# Redesigning a minibinder for an Aeropyrum Trm112 family protein

The target is a Trm112 family protein from Aeropyrum: MVRYYHIEMLACPECRNPRLILYVVREKRGAMPPQPERLKCRRWCYLFDRPASTVPLSTCVSSCVERDIEEGVLVCPACGRWYPIVEGIPVMMDDKYRDPERDREIASRLAGHVPEWVKLRAVAPVPLEPREAGEG

The starting binder: DPRAYIRIIKSLIKAFDRGHGKDPDRLEQFEDVFDDMVEELREEIEKNDLEDYLDLVEELEEFFEELKQ

Here is the predicted structure of the unmutated complex.
């Protein structure tokens, strides 16, 4: 399953923005990686949502490296595209490979599990939630 | 399950390449992440007597080497 320190290695496949928004719907505890001291994030800590330099390695080892992300969503704040994490796999497809009908189906299952602030940003290629819900 | 983990690693390699391409600093960091994932996978294979999966791990390493070029 993908982990928080794997997320730092990703960028938007469409616009190549290296800073994504991560929301985790469900996680579970996995095994300690073999060499956790080599896994210190260099730019952004997705677990605590702050610069990586503000998080000591001892905190990463005690709090982060055993967390498997089972379900979640990644949102590019630059272009508004969203990418689901399904059964531990980040589905980072560019628009060429995306199917609007499949995206709507995934969105219908995810929208009830993510907060409004995520849904307001997750607008492309198919909105994660229909605009009708955003009245006001 | 080694197949599920191999699928995740392949997915991450492809996602990394799409986003960062051949950026040397990012690639250096990803190599550490990749080596850690592969080491964990090899330990699981050995512990569970699943040596038949070692060929797939080697193919994964070759896939990563080819992608780096």
């Amino acid at each position: 399953m993908v982990r928080y320190y794997h997320i730092e290695m990703l960028a938007c496949p469409e616009c190549r923005n290296p800073r994504l928004i991560l929301y985790v719907v469900r996680e579970k505890r996995g095994a300690m990686p073999p060499q956790p001291e080599r896994l210190k994030c260099r730019r952004w800590c997705y677990l605590f949502d702050r610069p990586a330099s503000t998080v000591p390695l001892s905190t990463c080892v005690s709090s982060c490296v055993e967390r498997d992300i089972e379900e979640g969503v990644l949102v590019c704040p630059a272009c508004g595209r969203w990418y689901p994490i399904v059964e531990g796999i980040p589905v980072m497809m560019d628009d060429k490979y995306r199917d609007p009908e499949r995206d709507r189906e995934i969105a219908s299952r995810l929208a009830g599990h993510v907060p409004e602030w995520v849904k307001l940003r997750a607008v492309a290629p198919v909105p994660l939630e229909p605009r009708e819900a955003g009245e006001g | 399950d080694p197949r599920a983990y191999i699928r995740i690693i392949k997915s991450l390699i492809k996602a990394f390449d799409r986003g960062h391409g051949k950026d040397p600093d990012r690639l250096e960091q990803f190599e550490d992440v990749f080596d850690d994932m592969v080491e964990e996978l090899r330990e699981e294979i050995e512990k569970n007597d699943l040596e038949d999966y070692l060929d797939l791990v080697e193919e994964l390493e070759e896939f990563f080497e080819e992608l780096k070029q």

All structures and binding changes here are computed predictions, not lab measurements.

Candidate 1 puts histidine in place of the binder's Phe30, a second-helix residue resting against target Met9. Predicted binding trails far behind that of the running best, the starting design. His30 touches target Glu8 and Met9, but neighbouring binder Gln29 loses both, and binder Glu28 loses its salt bridge to target Arg42. A smaller, more polar ring may be a poorer partner for methionine.

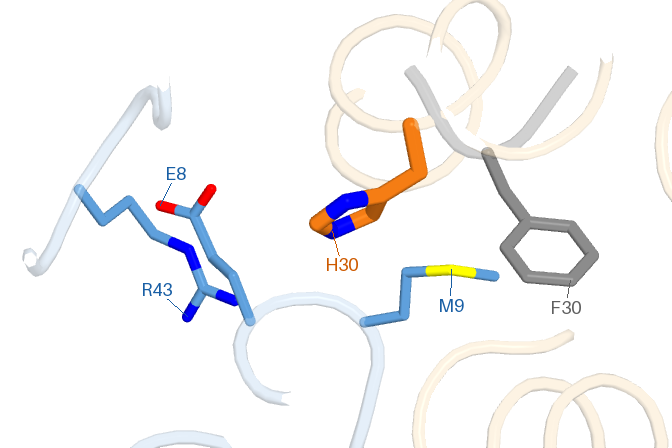
Histidine in place of Phe30 near target Glu8, Met9 and Arg43, with the old side chain gray, the new one orange and target residues blue. Throughout, dashed lines are the polar contacts of just the one model drawn; only those that persist from model to model count as bonds in the text.

Candidate 2 has threonine in place of Ile8, phenylalanine in place of Leu12, and aspartate in place of both Glu39 and Glu43. Ile8 contacts target Met1 and Ile89, Leu12 meets target His6, and the glutamates lie by target Pro34, with Glu39 also hydrogen bonding to target Gln35. With these changes, binding would probably be severely compromised. Phe12 reaches more of the target, but Thr8 only grazes its partners and the shorter aspartates lose steady contact, which may outweigh the gain.

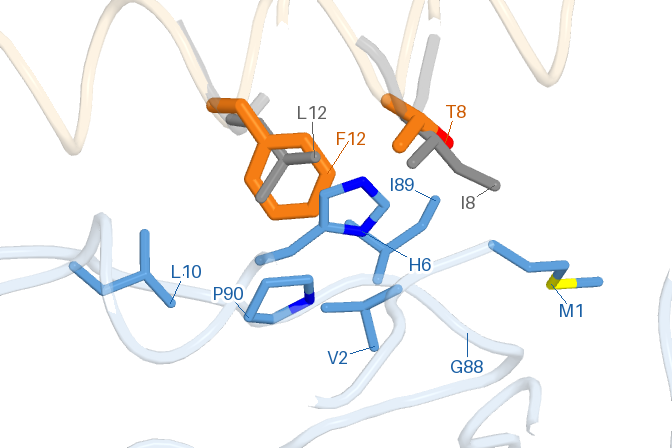
Phenylalanine in place of Leu12 and threonine in place of Ile8, near target Met1, Val2, His6, Leu10, Ile89 and Pro90.

Candidate 3 tries serine in place of Val33, another second-helix residue against target Met9. The predicted result is essentially no change from the running best, which stays. Ser33 still touches Met9, suggesting that a small polar side chain can do this job.

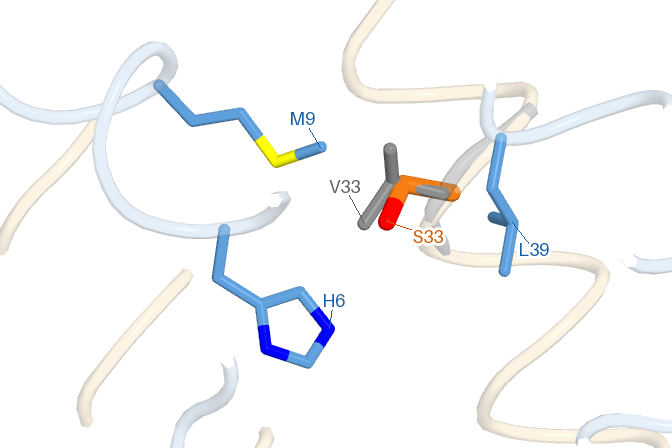
Serine in place of Val33, with target His6, Met9 and Leu39.

Candidate 4 puts leucine in place of Arg18. This first-helix arginine lies against target Pro13 and hydrogen bonds to the backbone of target Met92, while its own backbone bonds to target Arg16. Predicted binding is stronger, and this becomes the running best. Leu18 gives up the Met92 bond and keeps the rest. Leucine may suit the nonpolar proline ring while removing a positive charge near Arg16.

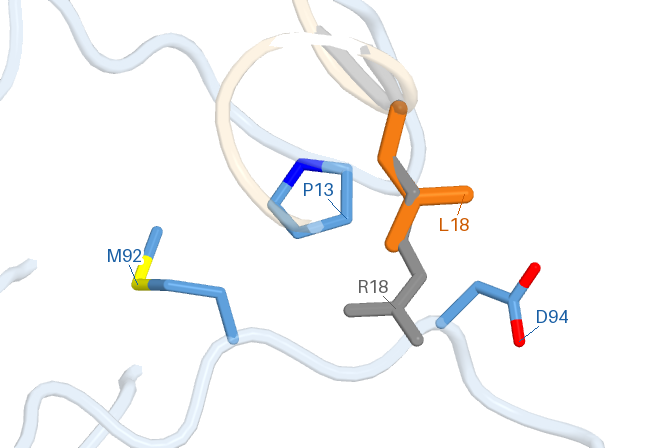
Leucine in place of Arg18, with target Pro13, Met92 and Asp94.

Candidate 5 has leucine in place of Gln29, which hydrogen bonds to target Glu8 and sits against target Met9 and Arg42. Modelled binding falls far short of the running best's. Leu29 keeps Met9 and Arg42 and adds target Cys41, but cannot make the hydrogen bond, and several first-helix contacts slip. The glutamine's polar tip probably helps seat the binder.

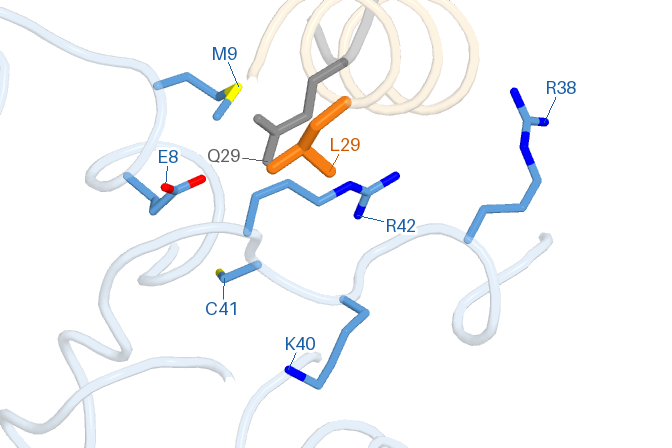
Leucine in place of Gln29, among target Glu8, Met9, Cys41 and Arg42.

Candidate 6 combines valine in place of Leu18, tryptophan in place of Gln29, tyrosine in place of Asp32 and phenylalanine in place of Glu40. In that order, the old residues meet target Pro13 and Arg16; Glu8, Met9 and Arg42; Arg38, through a salt bridge; and Pro34. These changes would probably damage binding badly. Trp29 spreads across target Leu39 to Arg42, but the Glu8 hydrogen bond and the position 32 salt bridge disappear, and Val18 hardly reaches the target. The binder shifts, perhaps to accommodate the bulky rings.

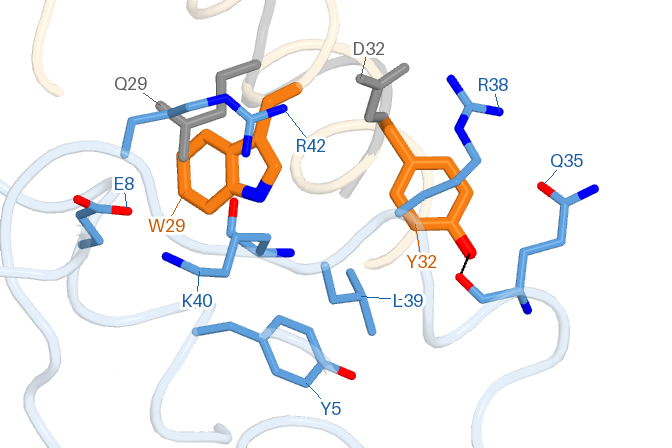
Tryptophan in place of Gln29 and tyrosine in place of Asp32, near target Glu8, Arg38, Leu39, Lys40 and Arg42.

Candidate 7 brings serine in place of Ala15, asparagine in place of both His20 and Asp32, and glutamate in place of Asp23. Ala15 touches target Met92, His20 bonds to the backbone of target Met9, Asp32 pairs with target Arg38, and Asp23, in the loop, has no steady partner. The prediction is an improvement on the running best, and all four changes carry forward. Ser15 hydrogen bonds to the backbone of target Met9 and Ala11, Asn20 preserves the Met9 bond, Asn32 bonds to the Arg38 backbone, and Glu23 brushes target Arg43. Small polar groups may suit this exposed backbone, though no single change can take the credit.

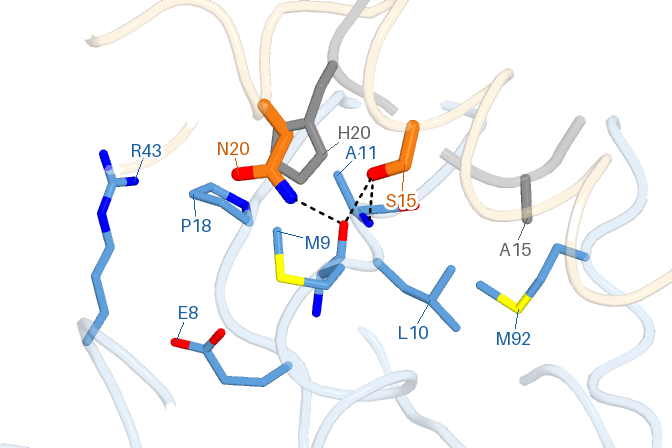
Asparagine in place of His20 and serine in place of Ala15, beside target Met9, Leu10, Ala11 and Met92.

Candidate 8 uses isoleucine in place of both Lys14 and Leu18, glutamate in place of Asp25 and leucine in place of Phe30. Lys14 forms a salt bridge with target Asp94, while the others meet target Arg16, Arg42 and Met9, respectively. Predicted binding is weaker. Glu25 gains a salt bridge to Arg42, but Ile14 loses touch with the target and binder Asn20 drops its backbone bond. Those polar losses may contribute.

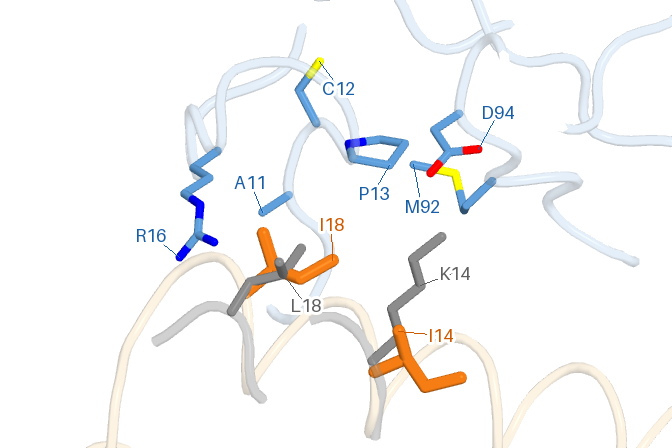
Isoleucine in place of both Leu18 and Lys14, near target Pro13, Arg16 and Asp94.

Candidate 9 has tyrosine in place of Ile8, phenylalanine in place of Arg26, glutamate in place of Asn32 and glutamine in place of Met37. Ile8 now touches target Met1 and Val2, Arg26 holds target Glu8 by a salt bridge and a bond to its backbone, Asn32 bonds to target Arg38, and Met37 meets target His6. Computed binding lags far behind that of the running best. Tyr8 moves toward target Ile89 and Pro90, Glu32 pairs with Arg38, and Gln37 only skims His6. Phe26 covers the arginine's patch without either polar link, a plausible part of the cost.

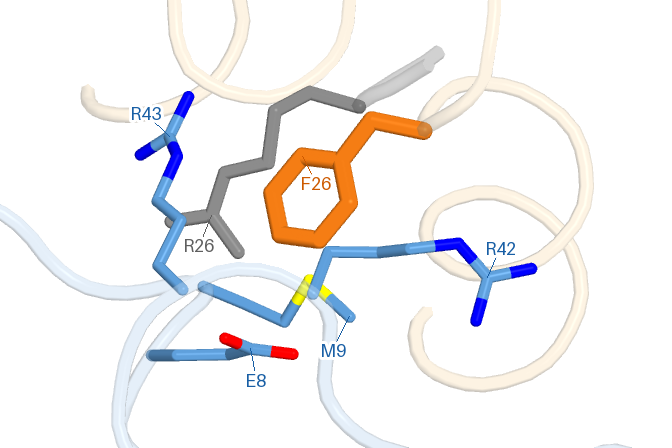
Phenylalanine in place of Arg26, with target Glu8, Met9, Arg42 and Arg43.

Candidate 10 puts asparagine in place of Tyr5, glutamate in place of Leu12, lysine in place of Glu23 and threonine in place of Glu28. Binder Tyr5 and Glu23 make only glancing contacts, Leu12 rests on target His6 and Met9, and Glu28 pairs with target Arg42. Binding would probably suffer greatly. No reliable bound arrangement emerges, so contacts cannot explain the result. Burying a charge at position 12 is one suspect, and removing acids near target arginines is another.

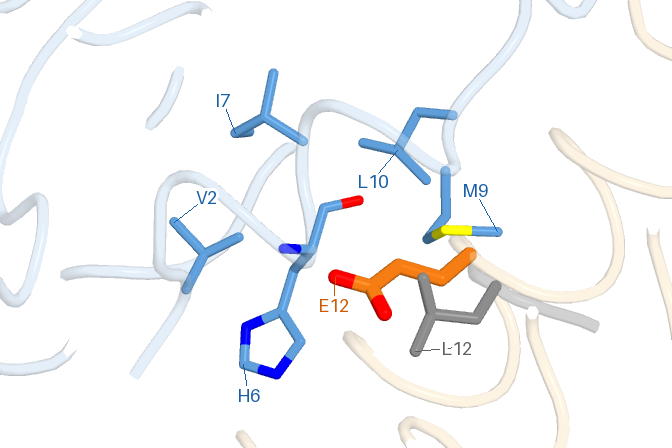
Glutamate in place of Leu12, overlaid on the running best's pose, near target Val2, His6, Met9 and Leu10.

Candidate 11 tries tyrosine in place of Ile8, asparagine in place of Ser15, and methionine in place of both Leu18 and Gln29. Ile8 touches target Met1 and Val2, Ser15 bonds to the backbone of target Met9 and Ala11, Leu18 meets target Arg16, and Gln29 bonds to target Glu8. The prediction is a large regression from the running best. The binder repositions, with Asn15 bonding to Arg16 and Met29 lying against target Tyr5, Met9, Leu39 and Lys40. The lost bonds at 15 and 29 may have anchored the earlier arrangement.

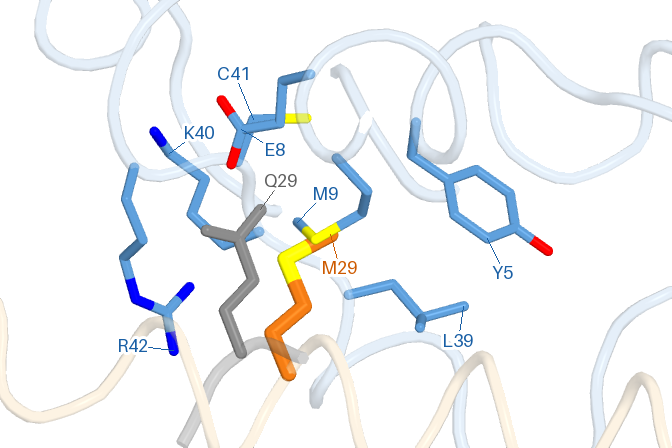
Methionine in place of Gln29, among target Tyr5, Glu8, Met9, Leu39 and Lys40.

Candidate 12 has arginine in place of Glu23, tyrosine in place of Arg26, glutamate in place of Asp35 and glutamine in place of Met37. Glu23 and Asp35 brush target Arg43 and Arg38, respectively, while Arg26 grips target Glu8 and Met37 touches target His6. Expected binding is much weaker. The complex is too uncertain for new contacts to be read, though tyrosine cannot form the Glu8 salt bridge and Arg23 could repel Arg43.

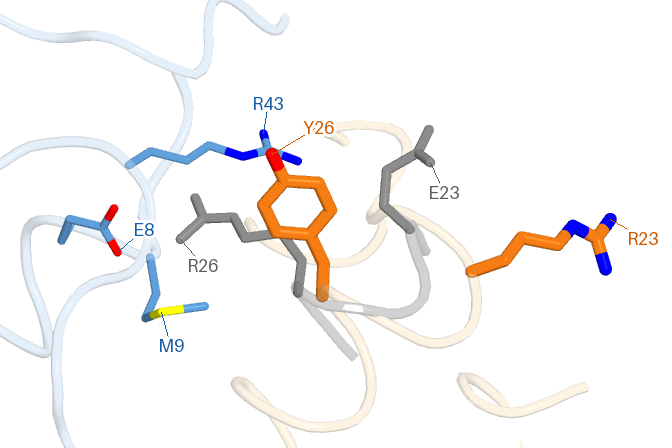
Tyrosine in place of Arg26 and arginine in place of Glu23, overlaid on the running best's pose, with target Glu8, Met9 and Arg43.

Candidate 13 combines alanine in place of Ile8, lysine in place of Leu18, aspartate in place of Glu23 and threonine in place of Val33. The old residues touch, in order, target Met1 and Val2, Arg16, Arg43 (lightly) and Met9. Predicted binding sits well below that of the running best. The binder moves: Ala8 meets target Val91, Lys18 bonds to the backbone of target Pro13, Asp23 pairs with target Arg42, and Thr33 bonds to target His6. These links may not make up for the first helix leaving Met1.

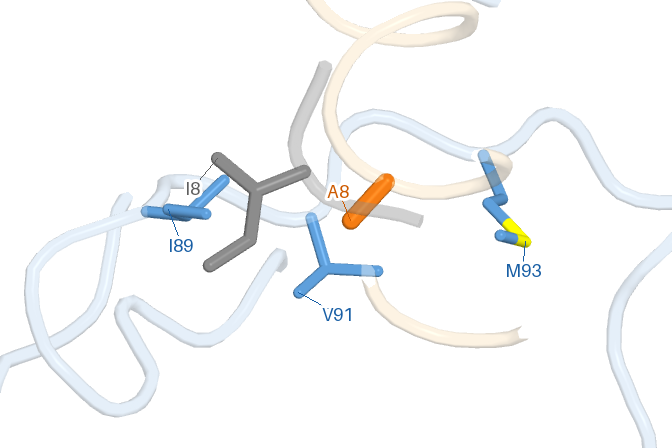
Alanine in place of Ile8, with the old binder overlaid on the new pose, near target Ile89, Val91 and Met93.

Candidate 14 uses aspartate in place of Lys14, valine in place of Asn20, glutamine in place of Arg26 and leucine in place of Phe30. The first three form polar links to target Asp94, the Met9 backbone and Glu8, respectively, and Phe30 rests on Met9. Binding would probably be compromised. Asp14 and Val20 have no steady partners, Gln26 keeps only target Arg43, and Leu30 stays on Met9. The missing polar links offer a likely explanation.

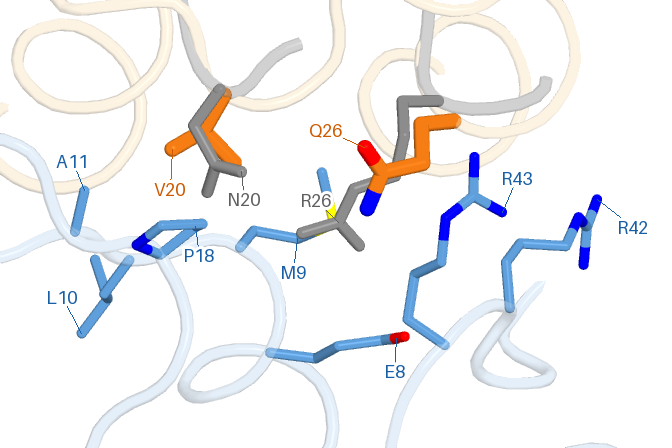
Glutamine in place of Arg26 and valine in place of Asn20, near target Glu8, Met9, Ala11 and Arg43.

Candidate 15 puts leucine in place of both Ser11 and Phe30, aspartate in place of Glu28 and glutamine in place of Glu39. Ser11 skims target Leu10, Pro90 and Met92, Phe30 meets target Met9, Glu28 pairs with target Arg42, and Glu39 grazes target Pro34. The prediction is no real change from the running best, so nothing carries forward. Leu11 settles onto the nonpolar patch that serine skimmed, and Asp28 keeps the salt bridge. The extra packing may offset binder Asn20 losing its bond to Met9 and binder Val33 losing contact there.

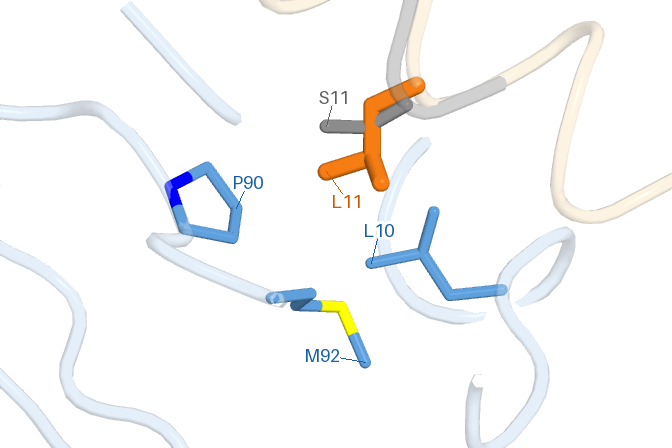
Leucine in place of Ser11, with target Leu10, Pro90 and Met92.

Candidate 16 tests leucine in place of Phe30 alone, at the contact with target Met9. Modelled binding is far weaker. Leu30 still touches Met9, but the first helix loses contacts with target Met1 and Val2 and gains others at target Leu10 and Pro90. The ring may help position the helices, though local contacts do not explain so large a drop. Candidate 15 carries the same leucine without a predicted penalty, so its other changes apparently compensate.

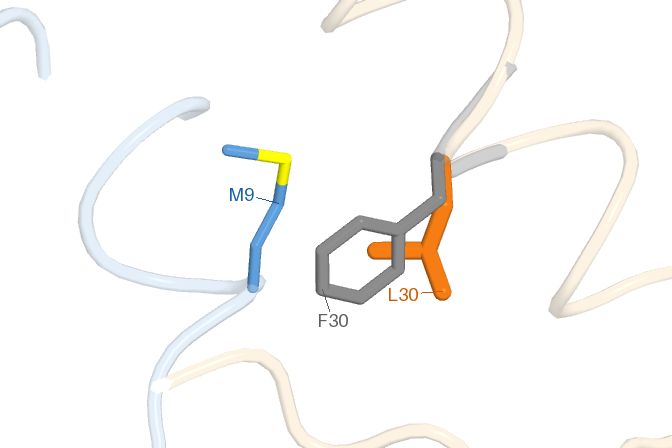
Leucine in place of Phe30, beside target Met9.

Candidate 17 has leucine in place of both Gln29 and Phe30, histidine in place of Asn32 and glutamate in place of Asp35. Gln29 bonds to target Glu8, Phe30 rests on target Met9, Asn32 bonds to the backbone of target Arg38, and Asp35 brushes that arginine. Predicted binding trails that of the running best by a wide margin. Both leucines touch Met9, but the hydrogen bonds at 29 and 32 vanish and the binder shifts. Each leucine is unfavorable alone, so both probably contribute.

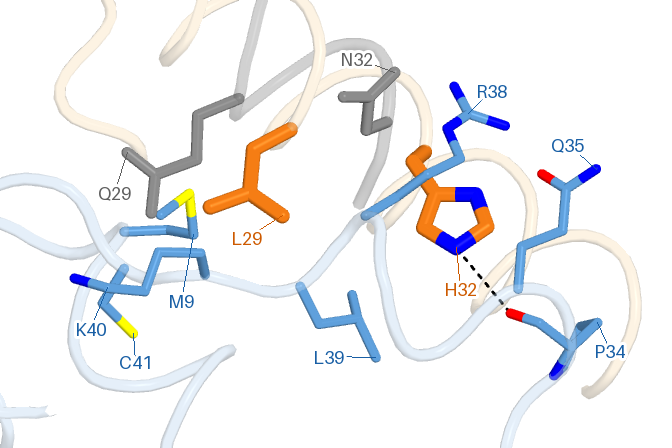
Leucine in place of Gln29 and histidine in place of Asn32, near target Met9, Arg38 and Leu39.

The overall best is candidate 7, carrying Ser15, Leu18, Asn20, Glu23 and Asn32. It has a confidently modelled interface and is predicted to bind far better than the starting design: DPRAYIRIIKSLIKSFDLGNGKEPDRLEQFENVFDDMVEELREEIEKNDLEDYLDLVEELEEFFEELKQ

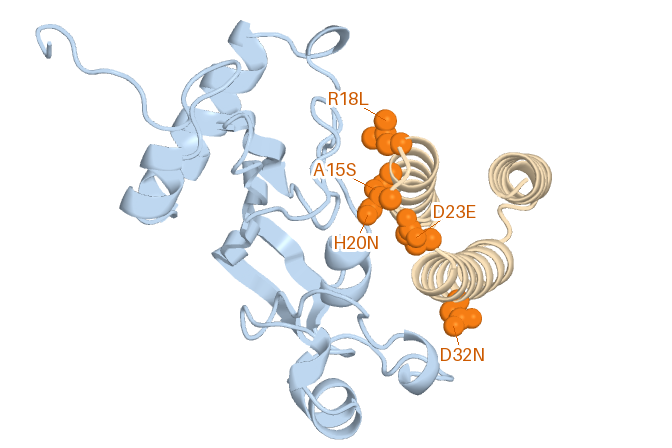
The final complex, with the target pale blue, the binder pale orange and side chains that differ from the start as orange spheres.

The predictions favor a binder that surrounds target Met9 with nonpolar side chains and secures the nearby backbone and charges with polar ones. On the binder, that means phenylalanine at 30 and leucine at 12 against Met9, with Ile8 against target Met1 and Val2 and Met37 against target His6. Leucine is preferred to arginine at 18, position 33 tolerates serine, and leucine at 11 is an unproven possibility.

Among the binder's polar residues, Gln29 and Arg26 hold target Glu8, while Ser15, Asn20 and Asn32 bond to the target backbone. Lys14 pairs with target Asp94, and an acid at 28 pairs with target Arg42. Of these, only Gln29 is tested alone, so the case for the others is less certain.

The predictions argue against replacing Phe30 with histidine or leucine on its own, or trading Gln29's hydrogen bond for nonpolar bulk. Grouped changes also caution against losing Arg26, resizing Ile8, putting a charge at 12 or placing a positive residue at 23. New contacts often come with poorer predicted binding when the existing anchors are lost.